Mutating a nanobody against a nucleotidyl transferase domain protein

The target is a polymerase nucleotidyl transferase domain-containing protein from Actinomycetota, possibly just one domain of it: MLVGERAEEVRVLLERLAAWAGRRPDVCALALVGSWARGAAGPTSDVDVVLLTTEPWRYVDHVDWLDDVGAVHLLQTRSWGAVTERRVALPSGLEVEFGIGSPSWASTDPVDPGTRRVVTDGLGVLHDPDGALARLVAAC

The binder is a nanobody (VHH) of 116 residues, which starts as: QLQLVESGGGLVQAGGSLRLSCTASGSTFSMGWFRQGPGKEREFVAYILWFSGTTYYADSVKGRFTISRDNAKNTLYLQMNSLKSEDTAVYYCAAWSLLTPGGLVWGKGTRVTVSS

Co-folded model of the target and the binder:
């Protein structure tokens, strides 16, 4: 698969995720991070997404939302401190890593050093109804 | 290589209006306006999602500022009405693209000065 063909698939995926997040009142932020956000992705690169929610348990303890986002397979669940990663696969074989956290991940009082590193490496805002991600970007 | 060029800044009386423009040299995904006032931290002003058109505004500008985009021209606009002295700042455009090395891209900024 050429990088351009994968880039178009990723763009379509991100549009779907943004629309999905807009239909979920508990989802307060959605952001693209990682290699796709910094422009360094290759044809096999995962898509890395941070999902901030007032109800993290909905996304950590359940799989029903994975159908909504187009995933056909859950590959791994792993904790990273305050963030829980859910790695999934789409029908094309594209892998998506959802980093699920609470709204405090984007706090600017103070900005967490790990969060600052993620943002400065590259961040694409997909859903931000309360402006938390925009304020975080400004503080970094 | 994504490049952002802001224009439309200037001196305006309080209560007046200005329209800022930001032209992107390539495809973008999301774009927004930020500002930095004298001696202040950079702050968010307004943001628009490229594919949905969803807009976000800082509380300090809601009802006074309107963000919009012309997809055909790859140009982001900020219509600023009812300007106040506290709106004095350098206004920066920011954008993201799937193909841009280094993640978020910032423009050079355009100065807005609101006089009483």
């Amino acid at each position: 698969m050429l990088v351009g063909e994968r880039a178009e698939e990723v763009r379509v995926l991100l549009e779907r995720l943004a629309a999905w997040a807009g239909r979920r009142p508990d989802v307060c932020a959605l952001a693209l991070v990682g290699s796709w956000a910094r422009g360094a992705a290759g044809p096999t690169s995962d898509v890395d997404v941070v999902l901030l929610t007032t109800e993290p348990w909905r996304y950590v303890d359940h799989v029903d939302w994975l159908d909504d986002v187009g995933a056909v397979h859950l590959l791994q669940t792993r904790s990273w401190g305050a963030v829980t990663e859910r790695r999934v696969a789409l029908p094309s074989g594209l892998e998506v890593e959802f980093g699920i956290g609470s709204p405090s991940w984007a706090s600017t009082d103070p900005v967490d050093p790990g969060t600052r590193r993620v943002v400065t490496d590259g961040l694409g805002v997909l859903h931000d109804p309360d402006g938390a991600l925009a304020r975080l970007v400004a503080a970094c | 290589q994504l490049q952002l060029v802001e224009s439309g800044g200037g001196l305006v009386q309080a209560g007046g209006s200005l329209r800022l423009s930001c032209t992107a040299s390539g495809s973008t995904f999301s774009m927004g306006w930020f500002r930095q006032g004298p001696g202040k931290e950079r702050e968010f002003v307004a943001y628009i999602l490229w594919f949905s058109g969803t807009t976000y505004y800082a509380d300090s500008v809601k009802g006074r500022f309107t963000i919009s985009r012309d997809n055909a021209k790859n140009t982001l606009y900020l219509q600023m009405n009812s300007l106040k002295s506290e709106d004095t700042a350098v206004y920066y455009c920011a954008a993201w693209s799937l193909l841009t090395p280094g993640g978020l891209v910032w423009g050079k900024g355009t100065r807005v000065t609101v006089s009483s």

The site of interest on the target includes strand residues L32, G124, V125 and L126. Helices contribute R11, L14, E15 and A18, the stretch from W36 to R38, and A134, V137 and A138, while loops supply G39, L123 and D128, among others. Numbering runs sequentially along each chain and follows no antibody scheme.

Every structure and outcome here is computed by structure prediction, and none has been confirmed by experiment. Each mutant is made from, and compared with, the best design so far, called the working design. At first this is the starting nanobody, which has no reliable predicted placement on the target.

L104->P, near the end of the binder's CDR3 loop, gives a poorer predicted binder. Proline restricts the backbone and removes an amide hydrogen, but neither version is placed securely enough for contacts to explain the result.

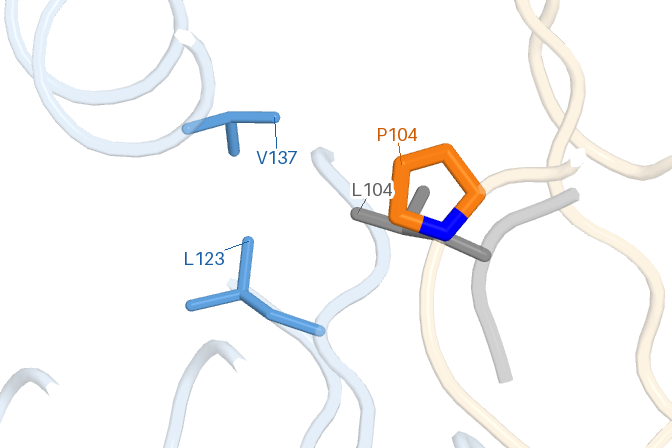
L104->P is shown with the old side chain in gray, the new one in orange, and target L123 and V137 in blue. These views use one predicted model apiece and draw its polar contacts as dashes; some don't hold up in repeat predictions, and the text doesn't count them.

The mutant L49->F + L104->I is a poorer predicted binder. It puts an aromatic ring at the start of CDR2 and a beta-branched side chain in CDR3. Both positions stay hydrophobic, and the placement stays uncertain, so there are no dependable contacts to compare.

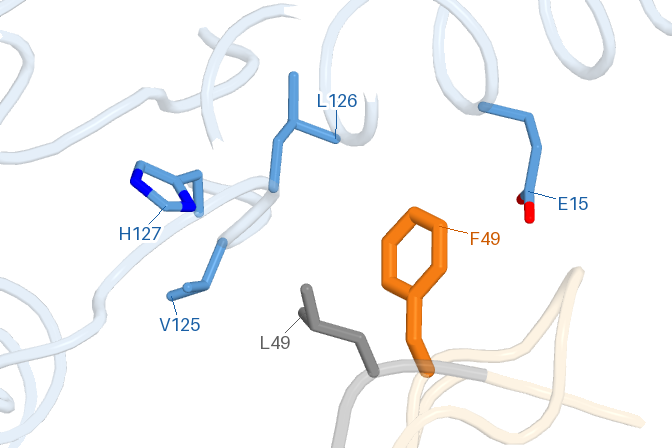
L49->F is shown with target E15, V125, L126 and H127.

With L49->Y + T100->V + G102->T, the nanobody is a poorer predicted binder. CDR2 gains a phenol, while CDR3 exchanges a hydroxyl for a methyl at 100 and loses a flexible glycine at 102. No trustworthy complex emerges to show which mutation matters.

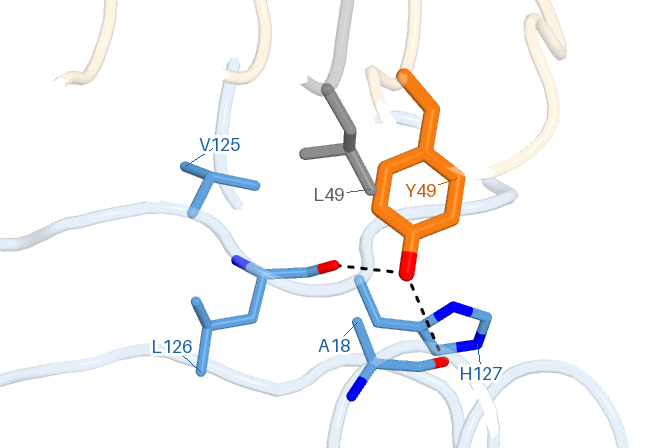
L49->Y appears beside target A18, V125, L126 and H127.

G103->A makes a poorer predicted binder. The added methyl narrows the backbone conformations open to CDR3, although without a settled placement the cause of the loss is unknown.

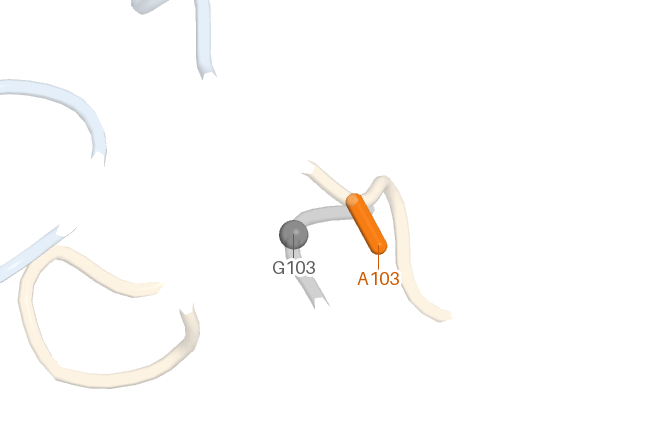
G103->A is shown with the old binder laid onto the new pose, and no target residue is near enough to draw.

Y56->D, in the strand following CDR2, yields a poorer predicted binder. A large aromatic side chain becomes a short, negatively charged one, and the nanobody still finds no convincing position on the target.

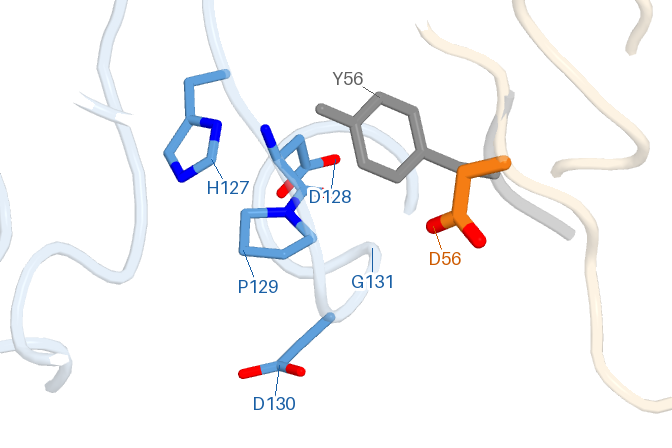
Y56->D is shown with target residues H127 through G131.

Y56->L produces a far better predicted binder and becomes the working design. The nanobody now has a well-defined placement, in which its L56 just grazes target D128, P129, D130 and G131. Such light contact hardly explains so large a gain. One possibility is that tyrosine is too bulky beside this loop and aspartate is repelled by its acidic residues, whereas leucine, neutral and smaller than tyrosine, avoids both problems.

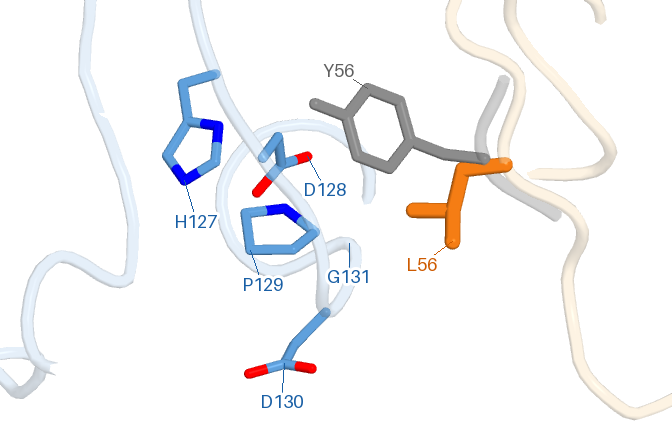
Y56->L is shown with target residues H127 through G131.

F51->M + G102->W is a far poorer predicted binder. In the working design, F51 of CDR2 rests against target E15 and L126, and binder G102 makes a backbone-to-backbone hydrogen bond with target R38. The mutant can no longer be placed reliably. Methionine may be a weak substitute for the flat ring, or tryptophan may distort the backbone where glycine allowed a close approach.

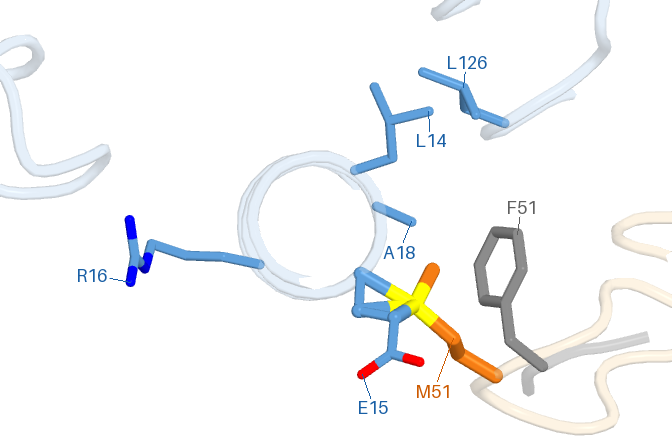
F51->M appears with target L14, E15, R16, A18 and L126.

The pair W96->F + L104->N gives a better predicted binder, and both mutations are carried forward. At the base of CDR3, W96 lies against target L32, A37 and G124 and hydrogen bonds to the A37 backbone. F96 gives up that bond but keeps the packing and extends it to target L123. Binder L104 only brushes target V137, whereas N104 hydrogen bonds to the backbone of target L123. Elsewhere, binder F29 gains contact with target L14, and binder L98 loses contact with target V10. The smaller ring may fit this nonpolar patch more comfortably, and an amide suits an exposed backbone group, but their contributions cannot be separated.

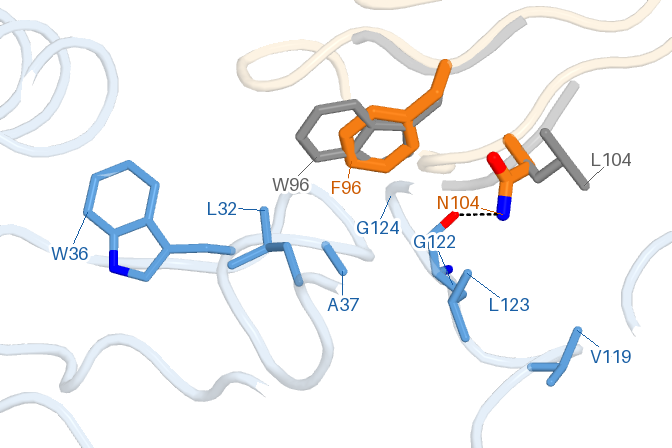
W96->F + L104->N is shown among target L32, W36, A37, V119, G122, L123 and G124.

F29->V + L99->T + G103->Y results in a far poorer predicted binder. F29, in CDR1, packs against target L14 and L126, and binder L99 against target A7; neither replacement holds a steady contact. Binder Y103 skims target A37 and R38 as the glycine did, adding only glancing contact with D121 and G122. A plausible reading is that valine cannot reach the two leucines and the tyrosine offers little in return, though any of the three mutations could contribute.

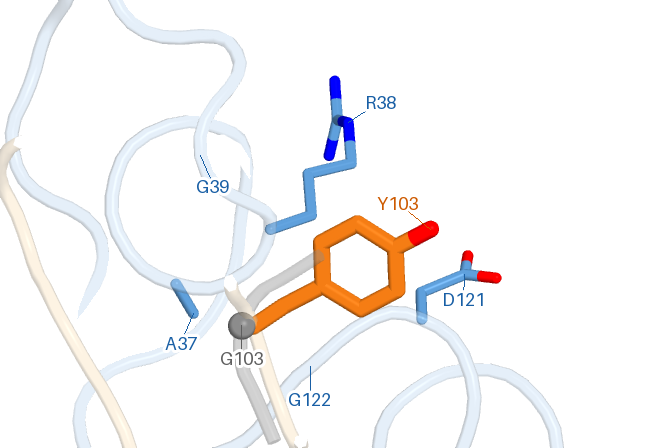
G103->Y is shown with target A37, R38, G39, D121 and G122.

Combining S30->T + T100->V + N104->L makes a far poorer predicted binder. In CDR1, S30 has no lasting contact, while T30 gains a hydrogen bond to the backbone of target V125. Binder position 100 remains marginal, brushing target G39 as threonine and both R38 and G39 as valine. Restoring leucine at 104 replaces the hydrogen bond to target L123 with faint contacts to A37, L123 and V137. That loss is a likely cause, since it agrees with the earlier gain when N104 arrived, but neither mutant isolates it.

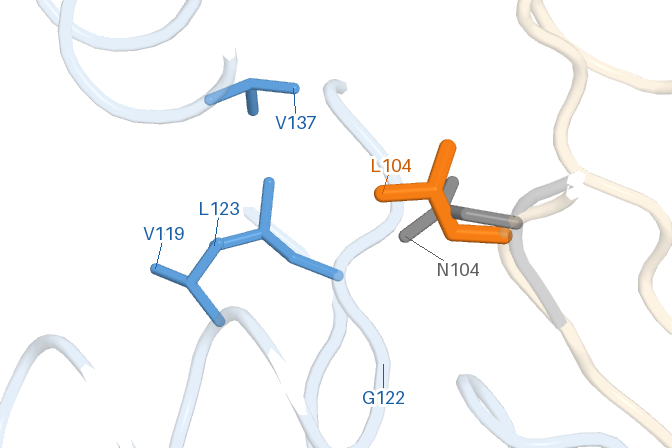
N104->L appears with target V119, G122, L123 and V137.

S30->Q + W50->D + F51->W is a better predicted binder and takes over as the working design. Unlike the serine, Q30 packs against target G124 and V125 and hydrogen bonds to the V125 backbone. Binder F51 lies on target L14 and E15 before the change, and the broader W51 covers E15, A18 and L126. Binder position 50 has no steady contact as either residue, so contacts say nothing about its role. The reach of glutamine and the area of tryptophan may both help, and the credit belongs to the set.

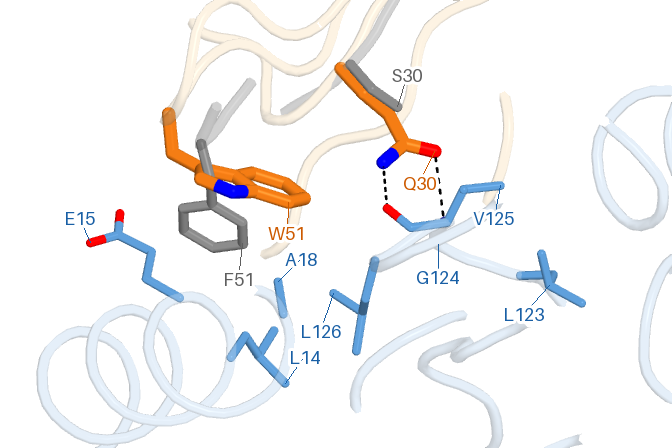
S30->Q + F51->W is shown with target L14, E15, A18 and L123 through L126.

After Y47->N + W51->Y + F96->Y, the nanobody is a far poorer predicted binder. In the working design, framework residue Y47 packs against target V125 and A134 and hydrogen bonds to D128. Binder W51 covers target E15, A18 and L126, and binder F96 occupies the patch around target L32. With all three changed, the placement becomes uncertain. Removing one ring, shrinking another and pushing a hydroxyl into nonpolar surroundings could each be costly.

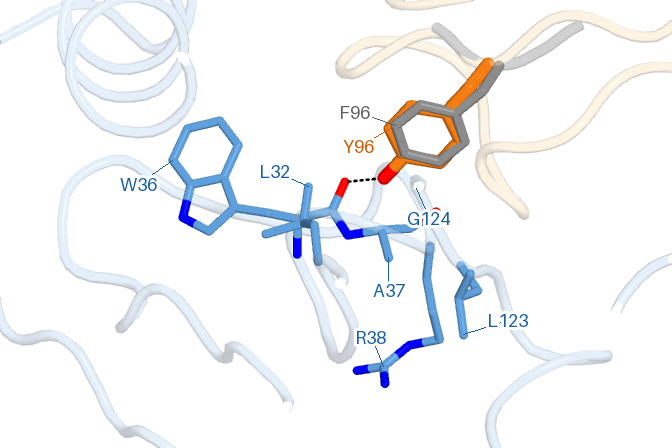
F96->Y is shown among target L32, W36, A37, R38, L123 and G124.

L98->I + P101->I, both in CDR3, gives a far poorer predicted binder. L98 sits against target R11 and L14, but I98 leaves that helix for target G124, with which binder Q30 loses contact. Binder I101, like the proline, only skims the region of target R38 and G39. Branching nearer the backbone may keep isoleucine from filling leucine's place, and removing proline may also reshape the loop.

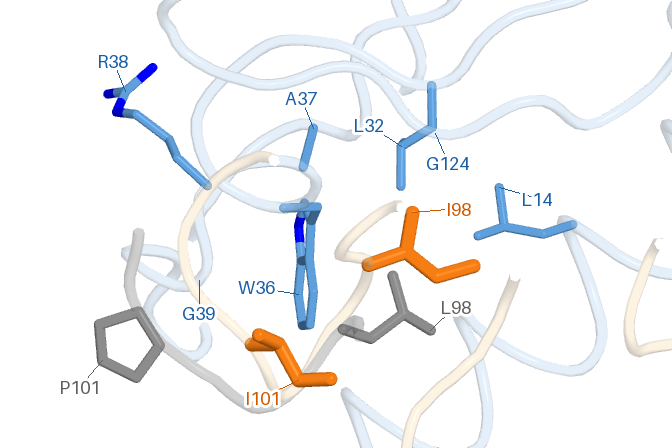
L98->I + P101->I appears with target L14, L32, W36 through G39, and G124.

L99->G + P101->E makes a better predicted binder, and the working design adopts both. By this stage binder L99 only grazes target A7, and G99 instead lightly touches W36 and G39. Binder P101 brushes target R38 and G39, while E101 has no steady contact, so there is no salt bridge to credit. Binder Q30 loses target G124 here too, which suggests that contact is dispensable. The contacts do not explain the gain; a more flexible loop might simply settle more easily.

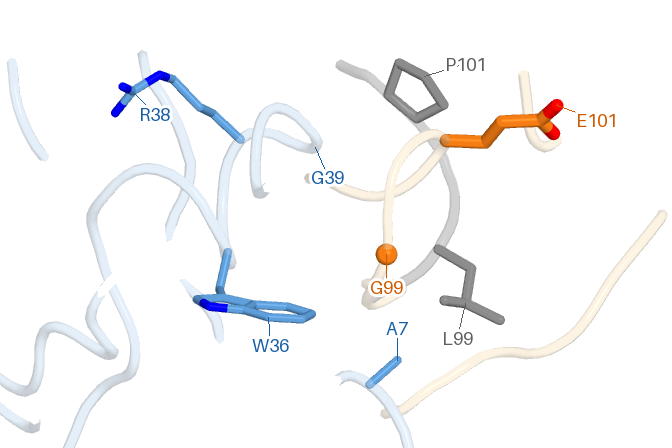
L99->G + P101->E is shown with target A7, W36, R38 and G39.

The mutant F29->I + F96->P + L98->I is a far poorer predicted binder. Beforehand, binder F29 packs against target R11, L14 and L126, binder L98 against R11 and L14, and binder F96 against L32, A37, L123 and G124. Afterwards there is no dependable placement. Losing two rings probably removes too much packing surface, and proline and isoleucine may also alter the shape of CDR3.

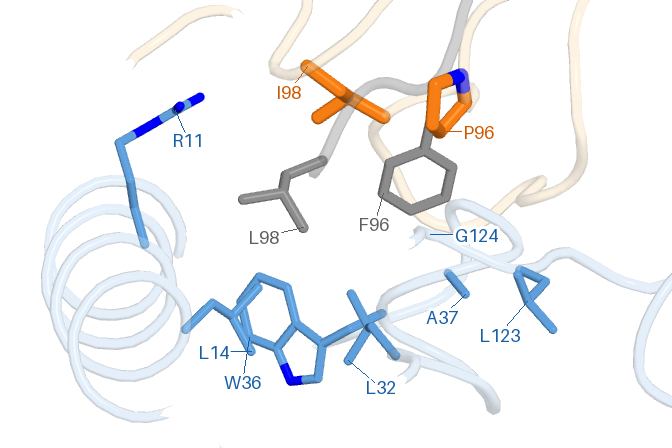
F96->P + L98->I is shown with the mutant laid onto the earlier design's pose, beside target R11, L14, L32, W36, A37, L123 and G124.

The best design overall carries S30->Q + W50->D + F51->W + Y56->L + W96->F + L99->G + P101->E + L104->N. It is a far better predicted binder than the starting nanobody, and its interface is modelled with confidence.

Its sequence is: QLQLVESGGGLVQAGGSLRLSCTASGSTFQMGWFRQGPGKEREFVAYILDWSGTTLYADSVKGRFTISRDNAKNTLYLQMNSLKSEDTAVYYCAAFSLGTEGGNVWGKGTRVTVSS

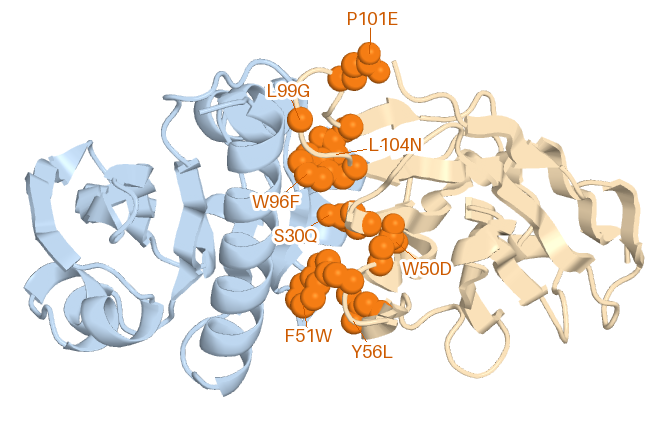
The whole final complex is shown with the target in pale blue, the binder in pale orange, and side chains that differ from the start as orange spheres.

For this target, the predictions favor broad aromatic and aliphatic packing. Binder F29 and L98 share target R11 and L14, binder W51 covers target E15 and A18, and binder F96 fits against target L32, A37, L123 and G124. The framework extends this surface: binder F34, F44, Y47 and W106 together cover target A134, V137 and A138, with Y47 also on target V125. Of those four, only Y47 is ever mutated, so the case for the others rests on modelled contacts alone.

The predictions also favor polar side chains that reach the target's backbone: binder Q30 to target V125, binder N104 to target L123, and the unmutated binder R42 to target A138. At binder position 56, beside the acidic target loop, leucine is preferred to tyrosine or aspartate, the only gain traced to a single mutation. Binder positions 99 and 101 accept glycine and glutamate and need little direct contact. The changes to avoid, with the caution that each is tested only in combination, are smaller or beta-branched replacements at the binder's packing positions 29, 47, 51 and 98, tyrosine or proline at 96, large rings in place of the glycines at 102 and 103, and a return to leucine at 104.